# Designing an antibody Fv against a YpeB-like protein

The target, a peptidase YpeB-like protein from Permianibacter aggregans (possibly one domain of it): MVVYMRSVLLTWLLLCGGPAYSWSAPEPLHAAQQRTITESQAASAALRAVPGKVLGVQKIQNGERVLYKVKILTDDGRVRIVTVDGSTGNVLSR

The starting heavy-chain and light-chain variable domains: VH: EVQLVESGGGLVQPGGSLRLSCAASGFTFSDYEFSWVRQAPGKGLEWVSLIIKSGSTYYADSVKGRFIISRDNSKNTLYLQMNSLRAEDTAVYYCARYDFRYDREVWGQGTTVTVSS VL: DIQLTQSPSFLSASVGDRVTITCRASQGDNDALAWYQQKPGKAPKLLIYGADNLESGVPSRFSGSGSGTEFKLTISSLQPEDFATYYCQQLGSGLTFTFGQGTRLEIK

The predicted pose of the binder on its target:
Amino acid sequence: MVVYMRSVLLTWLLLCGGPAYSWSAPEPLHAAQQRTITESQAASAALRAVPGKVLGVQKIQNGERVLYKVKILTDDGRVRIVTVDGSTGNVLSR
Amino acid sequence: EVQLVESGGGLVQPGGSLRLSCAASGFTFSDYEFSWVRQAPGKGLEWVSLIIKSGSTYYADSVKGRFIISRDNSKNTLYLQMNSLRAEDTAVYYCARYDFRYDREVWGQGTTVTVSS
Amino acid sequence: DIQLTQSPSFLSASVGDRVTITCRASQGDNDALAWYQQKPGKAPKLLIYGADNLESGVPSRFSGSGSGTEFKLTISSLQPEDFATYYCQQLGSGLTFTFGQGTRLEIK
Repeated sequence: MVVYMRSVLLTWLLLCGGPAYSWSAPEPLHAAQQRTITESQAASAALRAVPGKVLGVQKIQNGERVLYKVKILTDDGRVRIVTVDGSTGNVLSR
Repeated sequence: EVQLVESGGGLVQPGGSLRLSCAASGFTFSDYEFSWVRQAPGKGLEWVSLIIKSGSTYYADSVKGRFIISRDNSKNTLYLQMNSLRAEDTAVYYCARYDFRYDREVWGQGTTVTVSS
Repeated sequence: DIQLTQSPSFLSASVGDRVTITCRASQGDNDALAWYQQKPGKAPKLLIYGADNLESGVPSRFSGSGSGTEFKLTISSLQPEDFATYYCQQLGSGLTFTFGQGTRLEIK
């Protein structure tokens, strides 16, 4: 005389082992939604496009948009102005 | 207040020498570039020389080899040594502080150099 | 070396006129161009830097424009205090500067 209500609750421990799906290359703008890049970062970006000596960096604020004009003395003695996007770090003109 | 005060102008004979000074105040001298600009009587402005923060110097062809720009950051003073002076060097000489970031210059009031026999 | 040519060399105009002075560079390396005003017996006064930026304290009737080889200074409504000589200046290669020959503006 044993009345047993038998409920076997199978508890599956779902250990999260799902693979991280590949992170697609992001659109450039979502990586740049943080604060404006620094003048040093803008100078570095400009130097990669136009090698030389940085003479100065001008920050231009146009509403919420920031541009950097990086003035570079090239080895041949020319003065180049490289425009860098302040949110993405992209070179906009050489 | 930013101030640039030139001195050392005067009358000198052709072939002579003269040293101009530019005393600076109201800003950190070592953070800037400096230039000399001249204006002959009744004539336009003529750039003469530039010295940048690193100490590199640049000259107009008309003065190259005769004039020497220098700076003394400990005295907040810019200099122009003018040698082998000629009548065409007669001018008011201005010193100017240059800023590569904005392409802005701030000027002194000038000192007069007269080269005459 | 960059050569800067201003036109006109001389201009006579009336109070209230719109005046434009042109500066042409022999080559268009950059837009590091400034405009200066000079009155007799005075040091030059900066009006415009970097081709189109108005210097602090300069009246808004002054404006600069242009790029490459052609730059303009415009006075939208000439005032009696604006008669002066105007110079453009550009930073050239080898860190040499050049001035234009000047434009003398007289009031009729």

The site lies on target strands and mixes hydrophobic residues (L55, V57, L73, V79, I81) with basic ones (K53, K71, R78), alongside G56, Q58 and G77. Heavy-chain CDR-H3 initially meets the stretch from L55 to Q58, plus K71, while light-chain CDR-L1 and CDR-L3 cover L55, L73 and the stretch from G77 to I81. Numbering is sequential along each chain.

All structures and binding effects here come from computation, not experiment. Each round is built on and compared with the best design so far, called the reference.

## 1. Heavy-chain S54D with light-chain S93E and L95I

With these three swaps, the design is expected to be a stronger binder. In CDR-H2, S54 only grazes target K53, whereas D54 forms a salt bridge with it. In CDR-L3, S93 rests against target R78, and E93 forms a salt bridge there, while light-chain D29 loses its own to that arginine. I95 keeps the leucine's contact with target L73 but trades L55 for V79.

Acids facing basic residues plausibly help, though no swap can be credited alone. All three enter the reference.

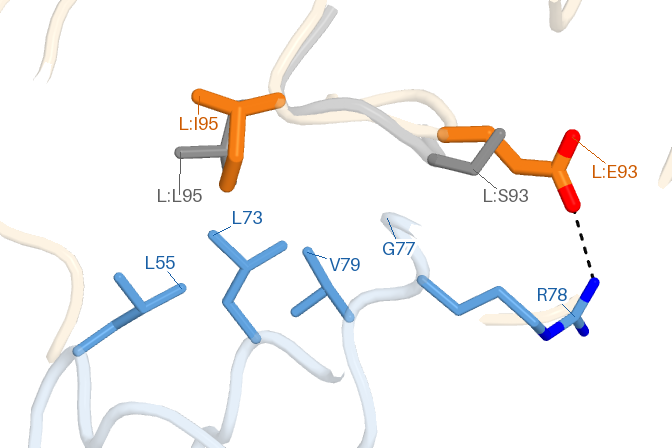
Light-chain L95I and S93E near target L55, L73, R78 and V79, with old side chains gray, new ones orange and target residues blue. Here and below, any dashes link polar atoms that lie close in one sampled model; the text follows the consensus of the predictions, so the two can differ.

## 2. Heavy-chain F100N

This swap is predicted to be severely damaging. F100, in CDR-H3, packs against target L55 and K71, and its backbone hydrogen-bonds to K71. The variant cannot be placed reliably on the target, so its contacts are unknown. A small polar amide is probably a poor substitute for a ring lying against leucine and the hydrocarbon stem of lysine.

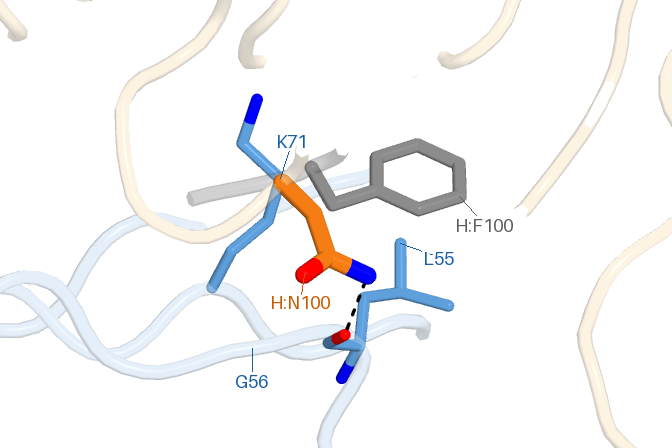
Heavy-chain F100N beside target L55, G56 and K71.

## 3. Heavy-chain F100R, Y102S and D103N

Predicted binding is far weaker with this CDR-H3 trio, and no dependable pose emerges. The swaps remove the F100 ring, the Y102 ring that lies against target Q58, and the charge with which D103 pairs with target K71. R100 may also repel that lysine, but these effects cannot be separated.

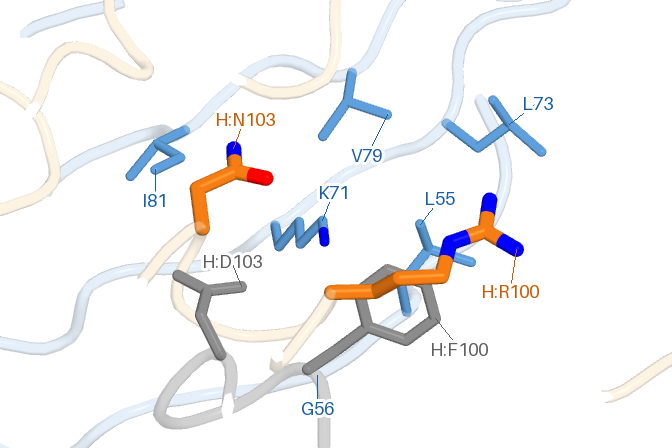
Heavy-chain F100R and D103N near target L55, K71 and L73.

## 4. Heavy-chain I52M, F100L and R101F

Together these swaps are predicted to destabilize the complex greatly. In the reference, I52 of CDR-H2 brushes target K53 and L55, and R101 of CDR-H3 lies along target G56 and V57. All the replacements are hydrophobic, yet the variant finds no convincing placement. Shape may matter as much as greasiness here, though the responsible swap is unknown.

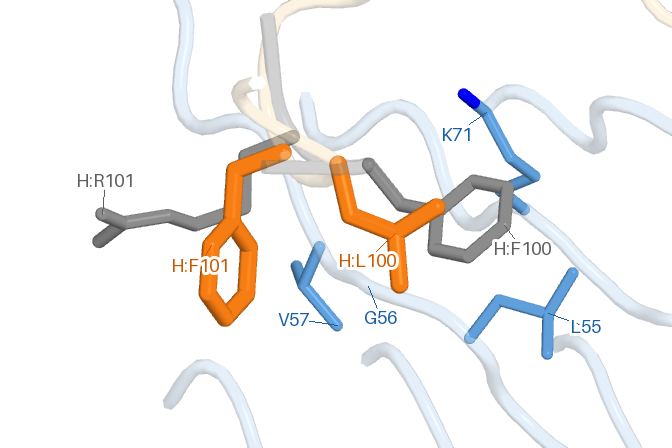
Heavy-chain R101F and F100L near target L55, G56, V57 and K71.

## 5. Heavy-chain I52L and Y102N with light-chain D29I

This combination is predicted to be tolerated, with about the same binding, and the reference stays. L52 packs against target L55, which isoleucine only skims. N102 gives up the tyrosine's contact with target Q58, and I29 in CDR-L1 loses the aspartate's faint touch on target R78. Elsewhere, heavy-chain R101 leaves target G56 and V57, and light-chain L91 leaves target V79. A gain may be offsetting losses.

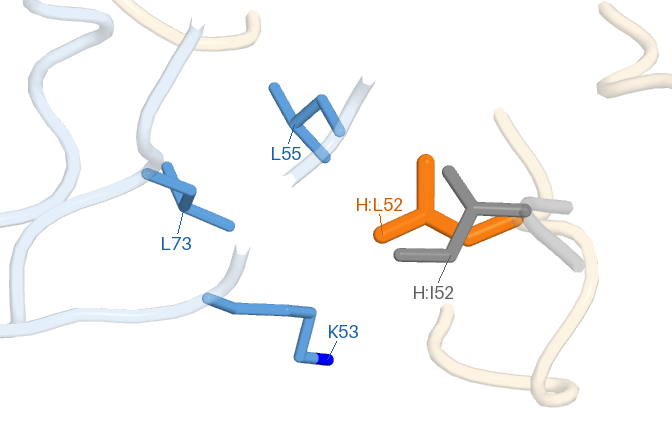
Heavy-chain I52L beside target K53, L55 and L73.

## 6. Heavy-chain R101N

The asparagine variant is expected to be a weaker binder. N101 still packs against target V57 and adds a hydrogen bond to its backbone, but lacks the arginine's contact with G56. The long arginine side chain may cover this strand better, so a new hydrogen bond need not mean a net gain.

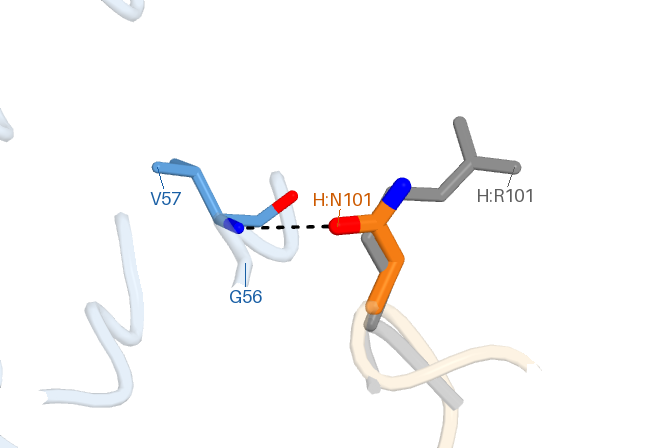
Heavy-chain R101N beside target G56 and V57.

## 7. Heavy-chain Y102R

By the score, this variant is inferior. Tyrosine packs against target Q58, while arginine makes only glancing contact. A flat ring may suit the glutamine better than a flexible cation does. Round 5 loses this packing without a net cost, however, so the contact seems useful but dispensable.

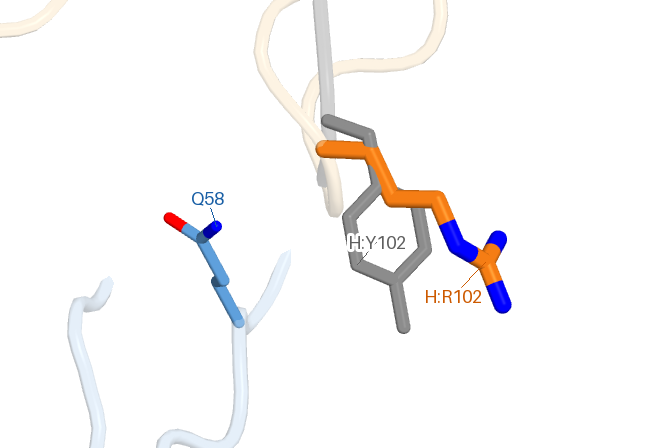
Heavy-chain Y102R beside target Q58.

## 8. Heavy-chain Y58F and F100L with light-chain G94P

Predicted binding becomes much weaker, and the pose is uncertain. Y58, in CDR-H2, lightly touches target K53 and L73, and G94, in CDR-L3, makes a backbone-to-backbone hydrogen bond with target G77. Proline restricts the backbone and has no amide hydrogen, so it could disturb that loop. With the Y58 hydroxyl and the F100 ring also gone, the cause stays open.

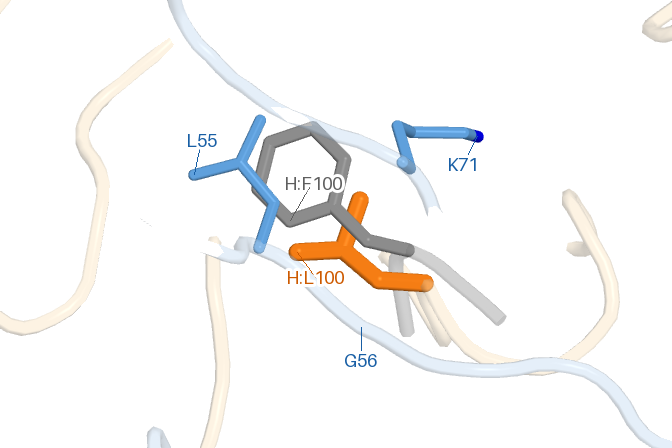
Heavy-chain F100L beside target L55, G56 and K71.

## 9. Light-chain I95F

This swap is predicted to be highly damaging. I95 fits against target L73 and V79, but phenylalanine yields no trustworthy model of the complex. Both leucine and isoleucine pack at this position, which suggests room for a branched aliphatic group but not a larger, rigid ring.

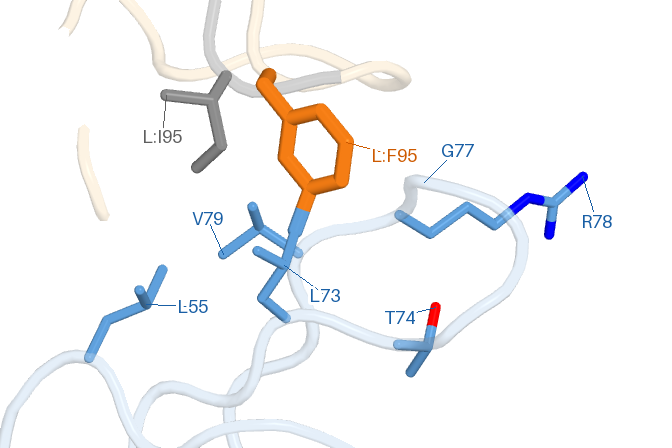
Light-chain I95F near target L55, L73, G77 and V79.

## 10. Heavy-chain S56I, Y58F and Y102L

This variant is far inferior by the score, and its placement is unresolved. In the reference, S56 of CDR-H2 hydrogen-bonds to target K53, which an isoleucine side chain cannot do. Y58F strips another hydroxyl near that lysine, and Y102L removes the ring at target Q58. Losing polar partners for K53 is one possible explanation.

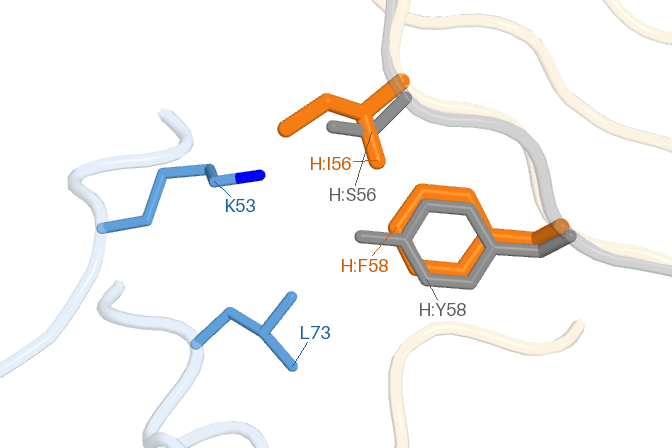
Heavy-chain Y58F and S56I near target K53 and L73, with the variant overlaid on the earlier design's pose.

## 11. Heavy-chain D103N

On its own, this swap is predicted to destabilize the complex severely. D103 forms a salt bridge with target K71, and the asparagine variant has no reliable pose. Because asparagine keeps nearly the same shape, the negative charge is probably what matters. This swap could by itself account for round 3.

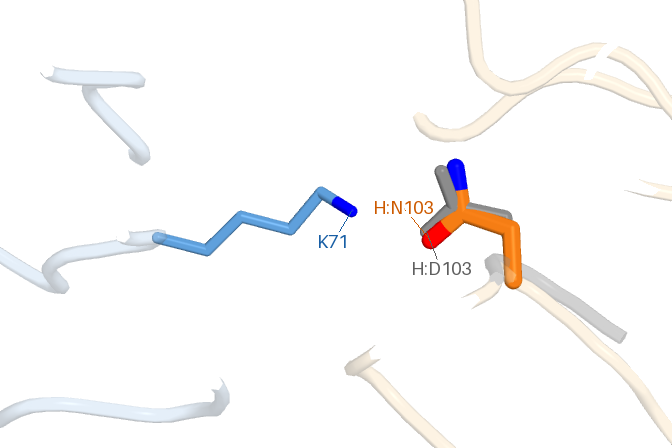
Heavy-chain D103N beside target K71.

## 12. Heavy-chain R101Y

With tyrosine here, the design is expected to be a much weaker binder. Arginine lies along target G56 and V57, whereas the variant settles into no clear arrangement. A broad ring may not fit where a slender, flexible chain does, which would also be consistent with R101F in round 4.

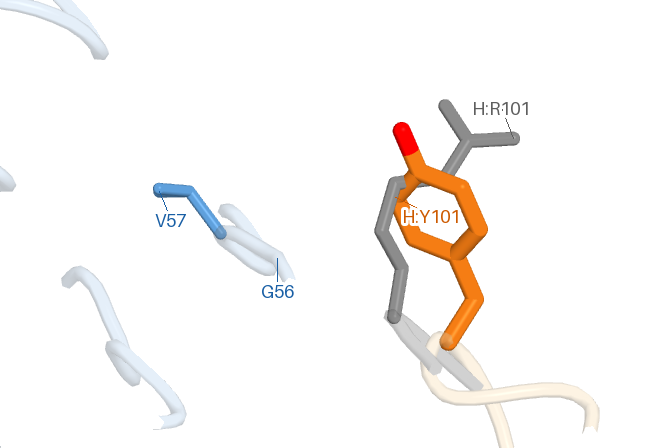
Heavy-chain R101Y beside target G56 and V57.

## 13. Heavy-chain Y58D

Predicted binding is far weaker with aspartate, and the docking is uncertain. Y58 has only marginal contact with target K53 and L73, so the contacts do not explain so large a loss. The tyrosine may support the neighboring loops. An acid near a target lysine is evidently no guarantee of a predicted gain.

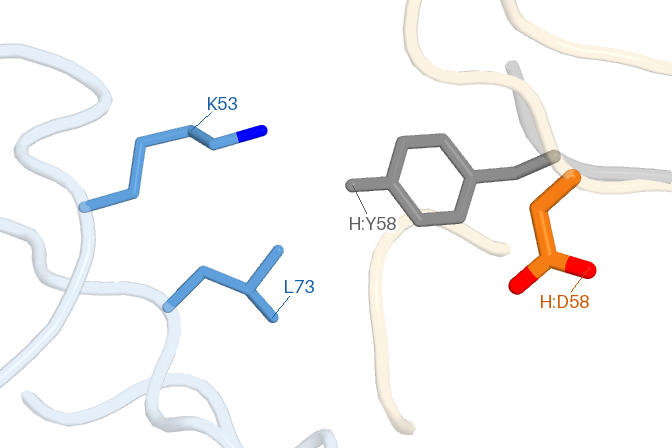
Heavy-chain Y58D beside target K53 and L73.

## 14. Heavy-chain R101T

Threonine is inferior to arginine by the score. It packs against target Q58 instead of G56 and V57. Short polar residues here keep a recognizable pose but cover less of that stretch, while aromatic variants fare worse still. Arginine's combination of reach and flexibility is the likely advantage.

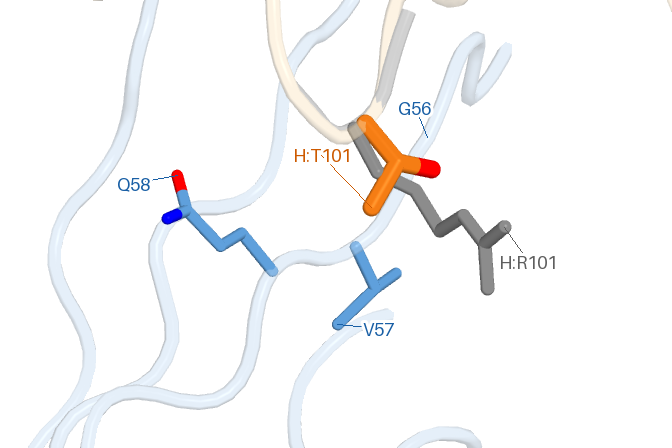
Heavy-chain R101T beside target G56, V57 and Q58.

## 15. Heavy-chain Y58Q and D103N with light-chain L91H

These swaps are predicted to be very damaging, leaving no credible pose. They replace the ring near target K53 and L73, neutralize the partner of target K71, and put a polar histidine where L91 of CDR-L3 packs against target V79. Since D103N alone causes a large predicted loss, little can be inferred about the other two.

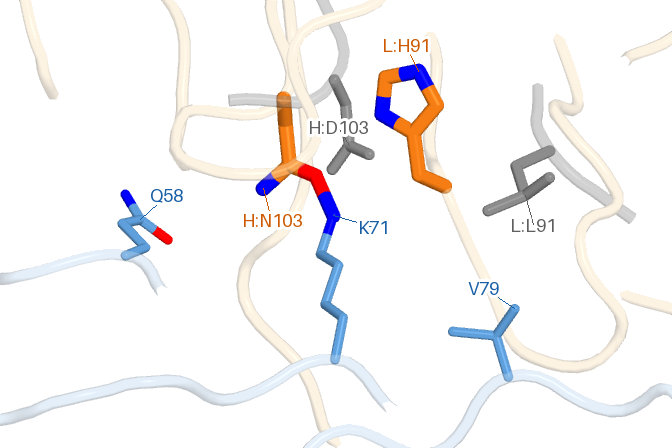
Heavy-chain D103N and light-chain L91H near target Q58, K71 and V79.

## 16. Light-chain G94T

This swap is predicted to be advantageous and joins the reference. The glycine's backbone hydrogen bond to target G77 disappears, and threonine only brushes G77, R78 and V79. The gains lie nearby: light-chain E93 makes a backbone-to-backbone hydrogen bond with target V79, and light-chain N30 hydrogen-bonds to the V79 backbone and packs against target I81. Meanwhile, light-chain L91 loses its packing on V79, and E93 its salt bridge to R78.

Threonine is less flexible than glycine yet, unlike proline, keeps its amide hydrogen. It may steady CDR-L3 in a shape that pairs better with the target strand.

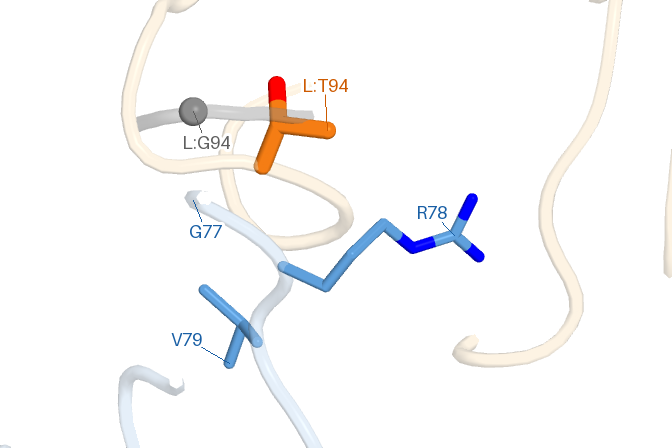
Light-chain G94T beside target G77, R78 and V79.

## 17. Heavy-chain I52L

Leucine is predicted to stabilize the complex, and it is carried forward. As in round 5, the isoleucine's slight contact with target K53 and L55 becomes real packing against L55. Moving the branch one carbon outward probably brings the methyl groups within reach. The other swaps in round 5 may have masked this benefit.

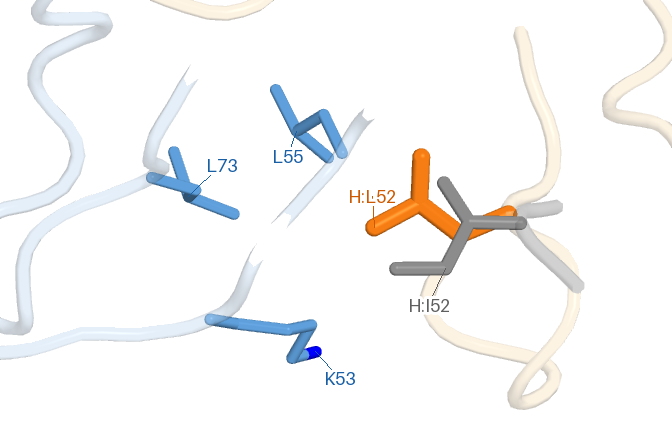
Heavy-chain I52L beside target K53, L55 and L73.

## 18. Light-chain N30M

Predicted binding is weaker with methionine. In the current reference, N30 of CDR-L1 only grazes target I81, and M30 does no more, so these contacts leave the loss unexplained. Methionine does lack the amide that can reach the target V79 backbone in some earlier models.

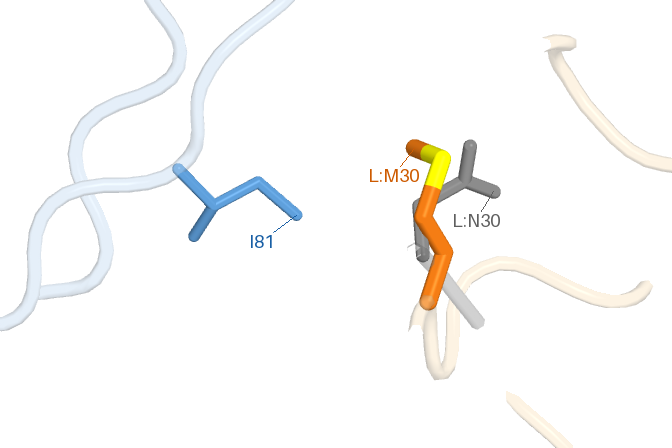
Light-chain N30M beside target I81.

## What this target wants from a binder

The best design is the reference from round 17: VH: EVQLVESGGGLVQPGGSLRLSCAASGFTFSDYEFSWVRQAPGKGLEWVSLILKDGSTYYADSVKGRFIISRDNSKNTLYLQMNSLRAEDTAVYYCARYDFRYDREVWGQGTTVTVSS VL: DIQLTQSPSFLSASVGDRVTITCRASQGDNDALAWYQQKPGKAPKLLIYGADNLESGVPSRFSGSGSGTEFKLTISSLQPEDFATYYCQQLGETITFTFGQGTRLEIK

It carries heavy-chain I52L and S54D and light-chain S93E, G94T and L95I. Its predicted binding is far stronger than that of the start, with moderate confidence in the modelled interface. In this model, light-chain E93 has both the salt bridge to target R78 and the backbone hydrogen bond to target V79.

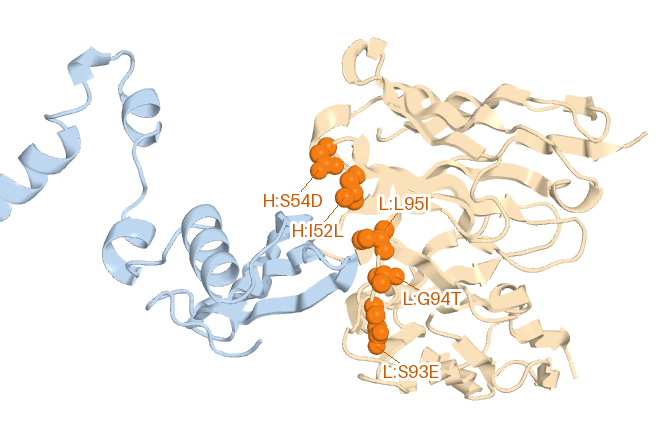
The whole final complex, with the target pale blue, the binder pale orange and side chains that differ from the start as orange spheres.

In heavy-chain CDR-H3, the predictions favor an aromatic F100 against target L55 and K71, an acidic D103 paired with K71, and a long, flexible R101 along G56 and V57. Y102 against target Q58 appears helpful but less critical. In CDR-H2, they favor L52 against target L55 and keeping Y58, with D54 and S56 as polar partners for target K53, although neither of those two is tested alone.

In the light chain, they favor an aliphatic residue at 95 against target L73, threonine at 94, and keeping N30. The acidic E93 suits target R78, though its benefit is not isolated.

The predictions argue most strongly against neutralizing heavy-chain D103, putting a small polar residue at heavy-chain 100 or aspartate at heavy-chain 58, and placing aromatic rings at heavy-chain 101 or light-chain 95.